The target is a cyclophilin TM1367-like domain-containing protein from Pyrobaculum.

Target sequence: MEFSLAVVDVTNDMPNVIKLKGDVEATIELPLEKLGVVFSVGDRLKLVLQKEKDQDLNKYKVYAWGIVYYVGNGMTRISIGGLQLDIMKELPLKAGEKIYVGIL

Starting nanobody: EVQLVESGGGVVQPGRSLRLSCAASGFTISDSVMHWVRQAPGKGLEWIGNIGSSGRTLYNPSLKSLVTISRDDSTNTLYLQMNSLRAEDTAIYYCARQDDPFRLSDEDVRLYWGKGTLVTVSS

In silico complex, binder last:
């Protein structure tokens, strides 16, 4: 699954919270300083969710894995090692599922 | 050398509260993301919640009002507080460690599980 999104807000707190709008609305928490990655308002990106790990990780700006812990009430919630990814759409995923998360 | 040992399970009456412990050794609990997961007899795994290195907790929304996760860094111990227990909360409860989700290897990423502790809620 892939979503084309634009960065609409970035907080500088720990963890950094990035708000995204486009194909869906989403919010992702990322440790940007630790990752050596910068996002700015107006940046366009692609959010990728995959049940299997991609073989070529070099194309991703961020690549991680997490657990889907909620699908319901118009949203999907994913924990990336305790950092939250919220997507404002009920995706065809199940709670307890392992998921890979990439940002291009 | 890395071990996770859950304790505090047993038989408890409906409506009561119970606190489970997870003693960790071989690593520093505050450097990891720690999870609680349960498995009822004959059922799949149900994720309860986690606590990140910063101390922030996330919970399964269906359980959020019933559970609290905490840890004691000085004793390297993870806790699960459960309230208003019902027969459907009967399960084996596991703590689990998650390695850095941004450091991916060629091998399968997974949670690393403890031995589990059985909780039986019996009327």

All structures and binding effects here are computed predictions, not measurements.

## Design 1

Problem: How does V33A look for binding?

Solution: Promising: predicted binding improves. In the binder's CDR1, valine and alanine both rest against target G81. The smaller side chain may fit more easily against the glycine backbone, though the contacts show no difference. This design becomes the current lead.

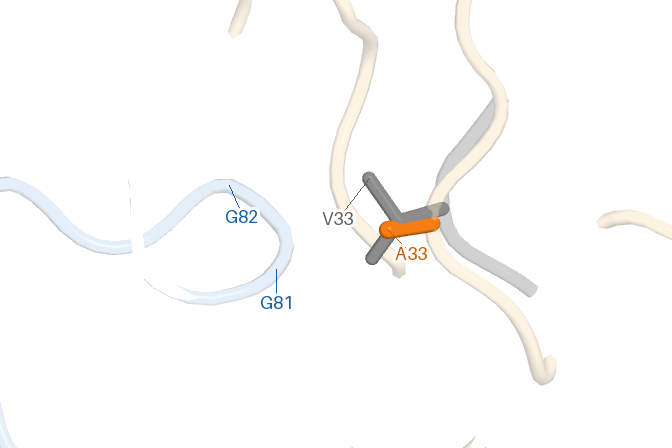
V33A near target G81 and G82, with the old side chain gray, the new one orange and target residues blue. Here and below, any dashes link polar atoms that lie close in one sampled model; a bond that most other predictions lack is treated as absent in the text.

## Design 2

Problem: Characterise the effect of D99P+L104V on binding.

Solution: Favourable: modelled binding improves, and both CDR3 mutations join the current lead. D99 has no steady target contact, whereas proline brushes target W65 and may stiffen the loop. V104 keeps leucine's contacts with target Y63 and A64, leaves W65, and gains packing and a backbone hydrogen bond with K53. Neither mutation can be credited alone.

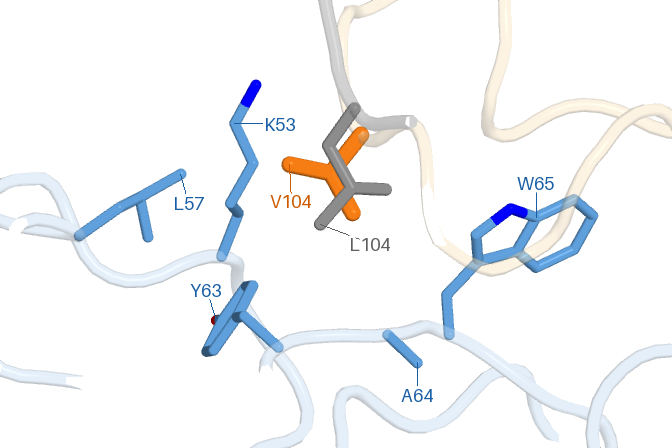
L104V among target K53, L57, Y63, A64 and W65.

## Design 3

Problem: How does F102E alter the way the binder recognises the target?

Solution: Predicted recognition worsens sharply. F102, in CDR3, nestles among target L30, P31, L35, V62, A64 and L83. Glutamate gives no reliable binding arrangement, probably because burying a charge among these hydrophobic residues is costly.

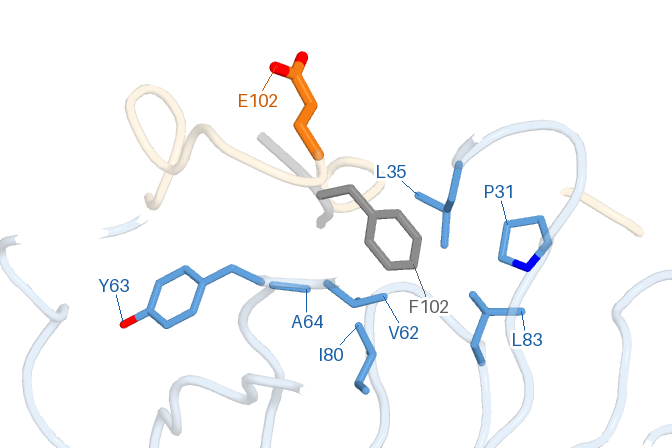
F102E among target P31, L35, V62, A64 and L83.

## Design 4

Problem: How does P101Y look for binding?

Solution: Very poor; computed binding deteriorates greatly. P101, in CDR3, lies against target I80 and G81, and its backbone hydrogen-bonds to that of W65. With tyrosine the binder cannot be placed confidently, suggesting too little room for the ring.

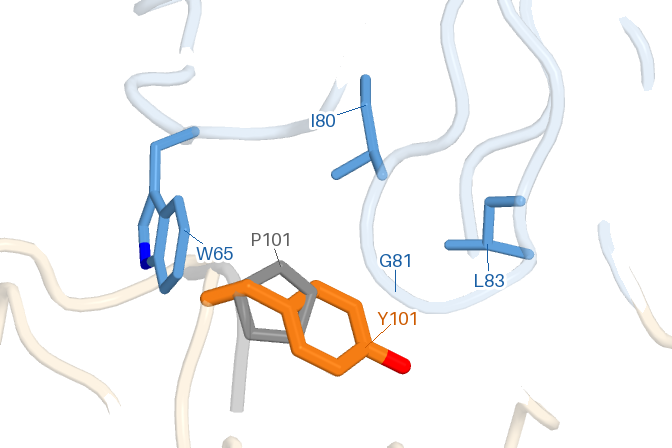
P101Y beside target W65, I80, G81 and L83.

## Design 5

Problem: Characterise the effect of P101L on binding.

Solution: Strongly unfavourable in the prediction. No dependable arrangement replaces proline's contacts with target W65, I80 and G81. Leucine is hydrophobic but lacks proline's backbone-constraining ring, so hydrophobicity alone seems insufficient.

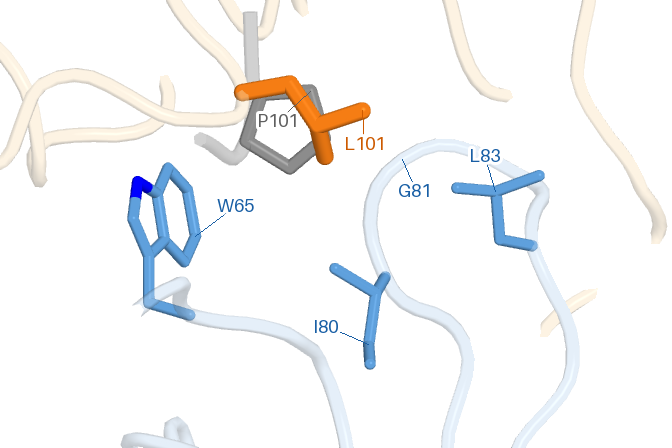
P101L beside target W65, I80, G81 and L83.

## Design 6

Problem: How does Y59I+Q98S alter recognition?

Solution: Modelled recognition is far worse. Either residue at CDR2 position 59 only grazes target Y69, while serine in CDR3 gives up most of Q98's contact with target W65. Binder L58 loses target S79 and G82, and binder D100 loses its salt bridge to K34. New contacts from binder W47 to I67 and binder R103 to W65 do not compensate. Shortening Q98 is a plausible cause, but is not tested alone.

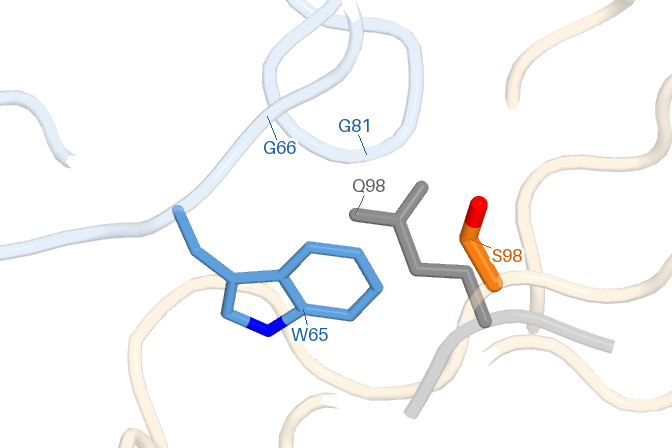
Q98S near target W65, G66 and G81.

## Design 7

Problem: How does P101M look for binding?

Solution: Poor; predicted binding falls steeply. Proline's fit against target I80 and G81 gives way to an uncertain complex. Even a flexible, unbranched side chain apparently cannot replace the compact ring.

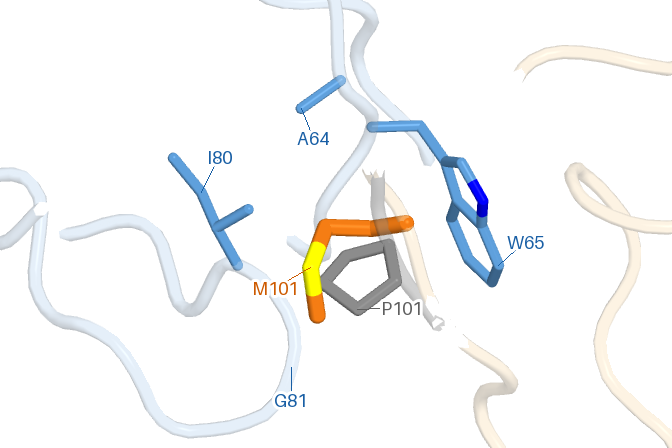
P101M beside target A64, W65, I80 and G81.

## Design 8

Problem: Characterise the effect of P101F on binding.

Solution: Unfavourable: computed binding suffers badly. The binder has no convincing placement to preserve its backbone bond with target W65. Phenylalanine fares like tyrosine, implicating bulk or lost rigidity more than tyrosine's hydroxyl.

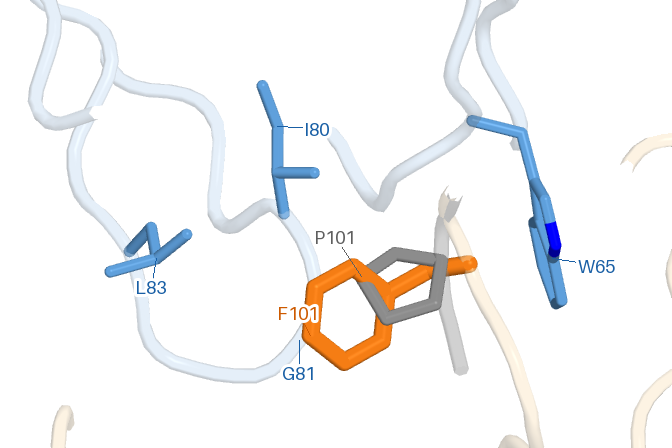
P101F beside target W65, I80, G81 and L83.

## Design 9

Problem: How does P99E+P101M alter recognition?

Solution: Recognition is expected to worsen greatly. Both prolines sit by target W65 in the current lead, and without them the binding geometry is unresolved. P101M alone already does this, so the effect of P99E is unknown.

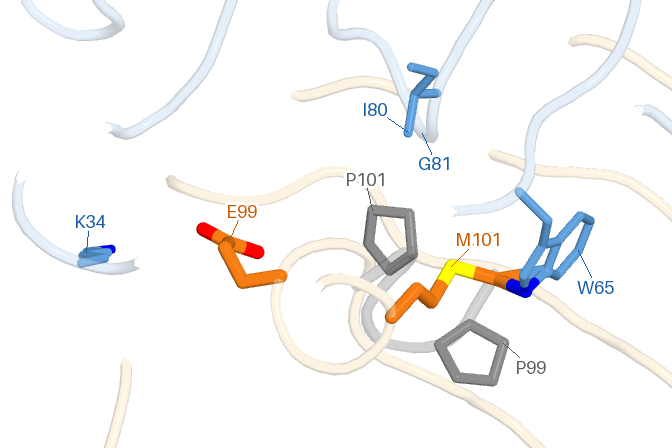
P99E+P101M near target K34, W65, I80 and G81.

## Design 10

Problem: How does D100S+R110Y look for binding?

Solution: Unremarkable, with predicted binding about unchanged. In CDR3, serine gives up D100's salt bridge to target K34 and skims W65. Y110 touches target W65 lightly, as arginine does, and also brushes K98. Binder V104 loses its packing against K53. The salt bridge seems dispensable, unless the mutations offset each other. Neither is kept.

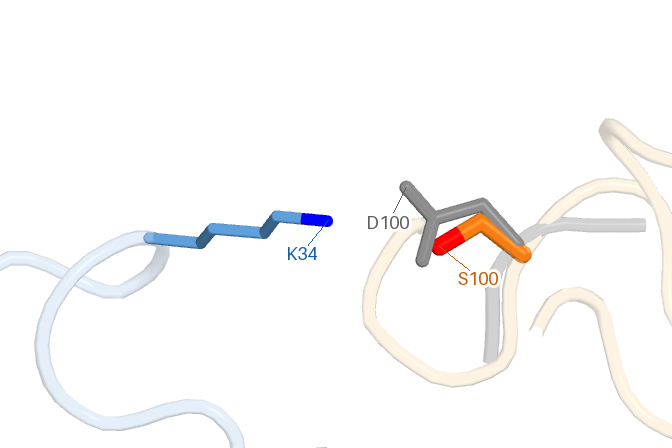
D100S near target K34.

## Design 11

Problem: Characterise the effect of G52N+F102Y on binding.

Solution: Neutral: modelled binding is essentially unaltered, and the current lead stands. In CDR2, G52 grazes target G81 and G82, while asparagine settles against G82. Y102 keeps target P31, L35 and A64, gains I80, and loses L30, V62 and L83. The patch appears to accept another aromatic ring, at least alongside G52N.

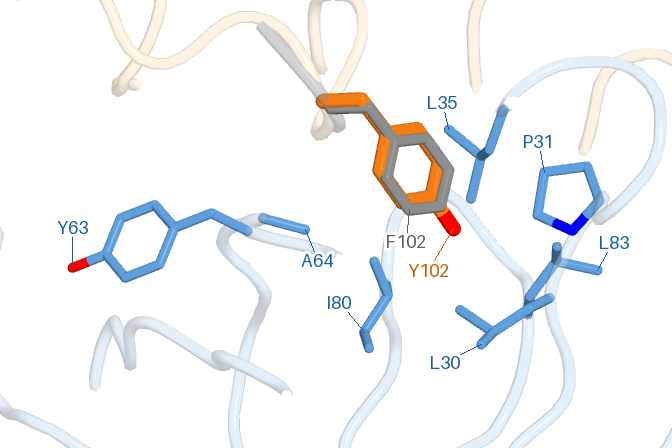
F102Y among target L30, P31, L35, A64, I80 and L83.

## Design 12

Problem: How does L58Q alter recognition?

Solution: Predicted recognition is about the same, and the mutation is not kept. L58, in CDR2, contacts target Y69, S79, G82 and Q84. Glutamine retains only Q84 but hydrogen-bonds to it, perhaps balancing the lost packing. The salt bridge from binder D100 to K34 also goes.

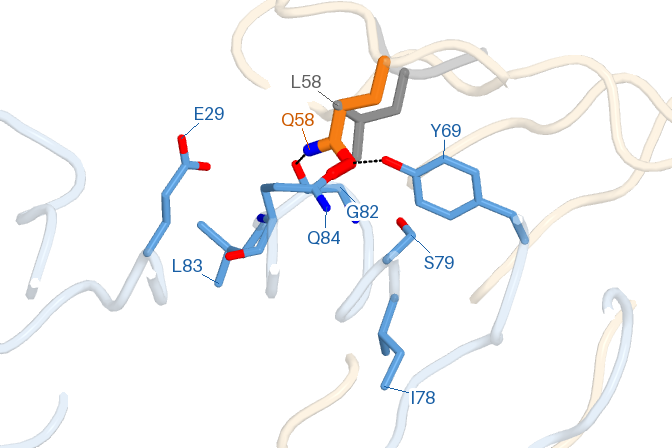
L58Q near target Y69, S79, G82 and Q84.

## Design 13

Problem: How does N50Q look for binding?

Solution: Poor; computed binding deteriorates. Either amide at this CDR2 position hydrogen-bonds to target S79, but with glutamine, binder L58 loses S79 and G82, and binder F102 loses V62. The extra methylene may nudge the two surfaces out of register.

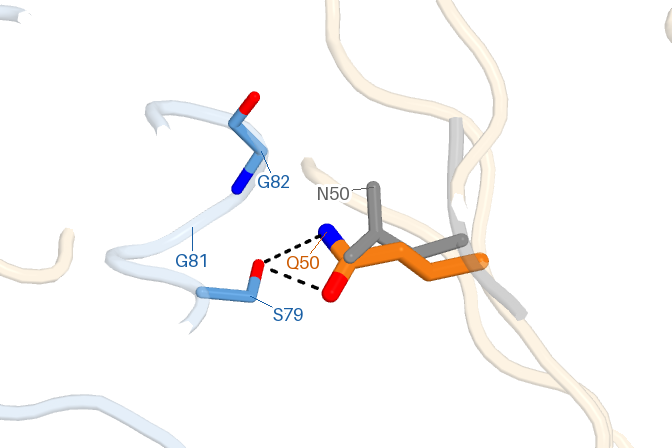
N50Q near target S79, G81 and G82.

## Design 14

Problem: Characterise the effect of G52K on binding.

Solution: Unfavourable: predicted binding suffers severely. Glycine sits lightly by target G81 and G82, whereas lysine yields no trustworthy complex. Since asparagine is tolerated alongside F102Y, lysine's length or charge is a likelier cause than a strict need for glycine.

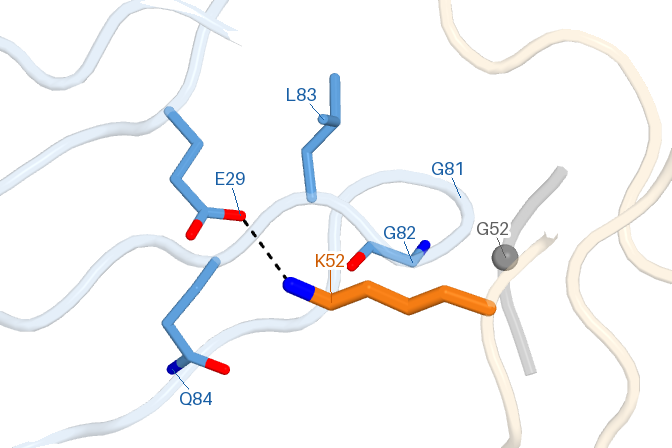
G52K near target E29, G81, G82 and Q84.

## Design 15

Problem: How does L58R alter recognition?

Solution: Modelled recognition improves, and L58R joins the current lead. Of leucine's contacts, arginine keeps only target Q84, but it adds a salt bridge to E29. Glutamine offers no such charge pairing, which may explain the gain despite positively charged target R77 nearby.

Elsewhere, binder W47 gains contact with I67 and G96, and binder Y59 gains a backbone hydrogen bond with R77. Binder N50, D100 and F102 lose their links to target S79, K34 and V62, respectively.

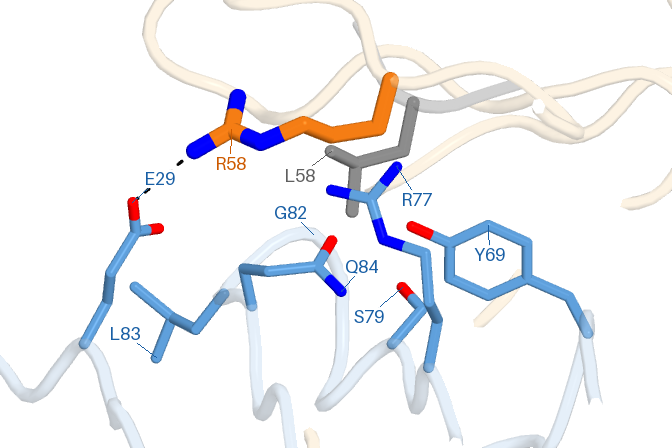
L58R near target E29, Y69, R77 and Q84.

## Design 16

Problem: How does V109D look for binding?

Solution: Poor; predicted binding weakens. V109, in CDR3, leans on target W65 and Y100 and makes a backbone hydrogen bond with K98. Aspartate keeps that bond and the W65 contact, adds salt bridges to target K53 and K98, and swaps Y100 packing for a hydrogen bond. Binder Q98 gains a hydrogen bond to S79 and binder V104 reaches Y100, while binder R103 loses its backbone bond to W65. Stripping water from a carboxylate beside aromatic rings may cost more than the new bonds repay.

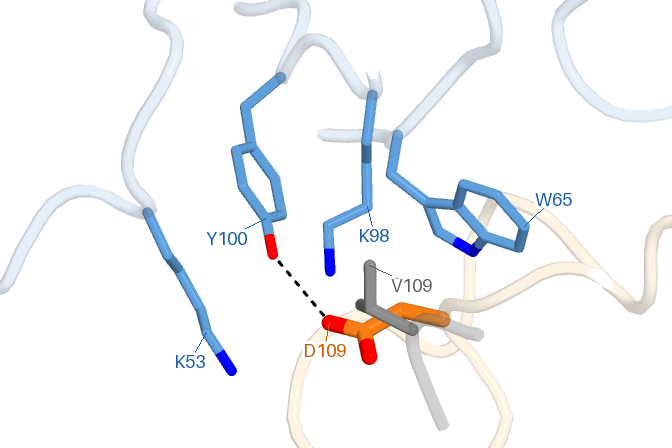
V109D among target K53, W65, K98 and Y100.

## Design 17

Problem: Characterise the effect of Y59Q+Q98L on binding.

Solution: Unfavourable: computed binding suffers greatly. In the current lead, Y59 has a backbone hydrogen bond with target R77, while Q98 rests on target W65 and G81 and hydrogen-bonds to the backbone of S79 and G81. The mutant cannot be positioned reliably. Leucine's side chain cannot make those bonds, but Y59Q may share the blame.

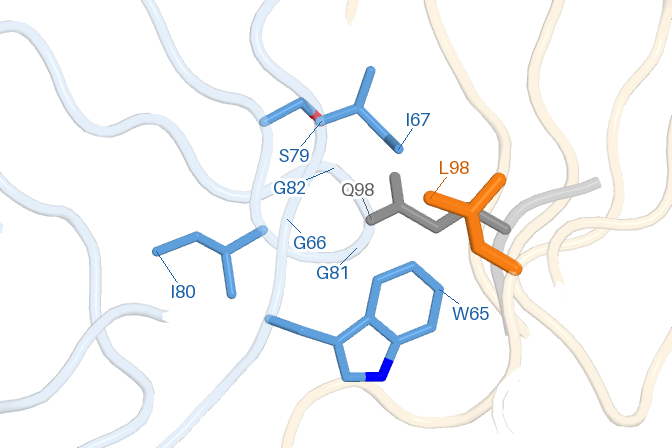
Q98L near target W65, S79, I80 and G81.

## What the target wants

The best design carries V33A+L58R+D99P+L104V. It is predicted to bind far better than the start, with moderate confidence in its interface.

Final sequence: EVQLVESGGGVVQPGRSLRLSCAASGFTISDSAMHWVRQAPGKGLEWIGNIGSSGRTRYNPSLKSLVTISRDDSTNTLYLQMNSLRAEDTAIYYCARQPDPFRVSDEDVRLYWGKGTLVTVSS

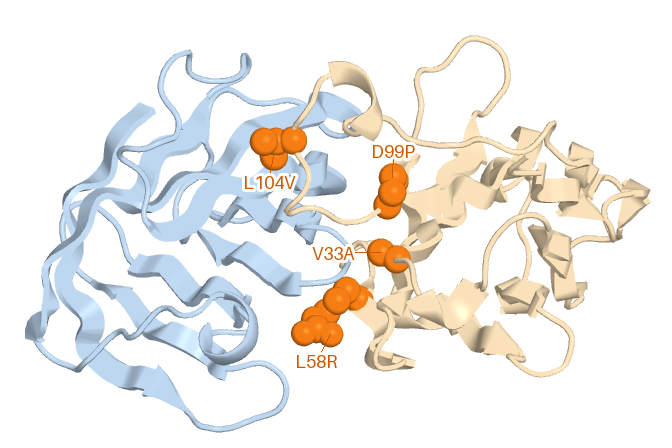
The final complex, with the target pale blue, the binder pale orange and side chains that differ from the start as orange spheres.

The predictions favour a CDR3 gathered around target W65 and the neighbouring hydrophobic patch. In the binder, that means proline at 101, an aromatic ring at 102 and nonpolar valine at 109, with L111 against target W65 and I67. Binder P99 and V104 help as a pair, and Q98 seems worth keeping, though it is only changed in double mutants.

Outside CDR3, they favour a small alanine at 33, asparagine over glutamine at 50, and arginine at 58, which joins binder R56 in pairing with target E29. Framework W47 and P61 cover target Y69 and Y70.

The predictions argue against larger residues at binder position 101, acidic ones at 102 or 109, and lysine at 52. Extra salt bridges alone do not ensure better predicted binding.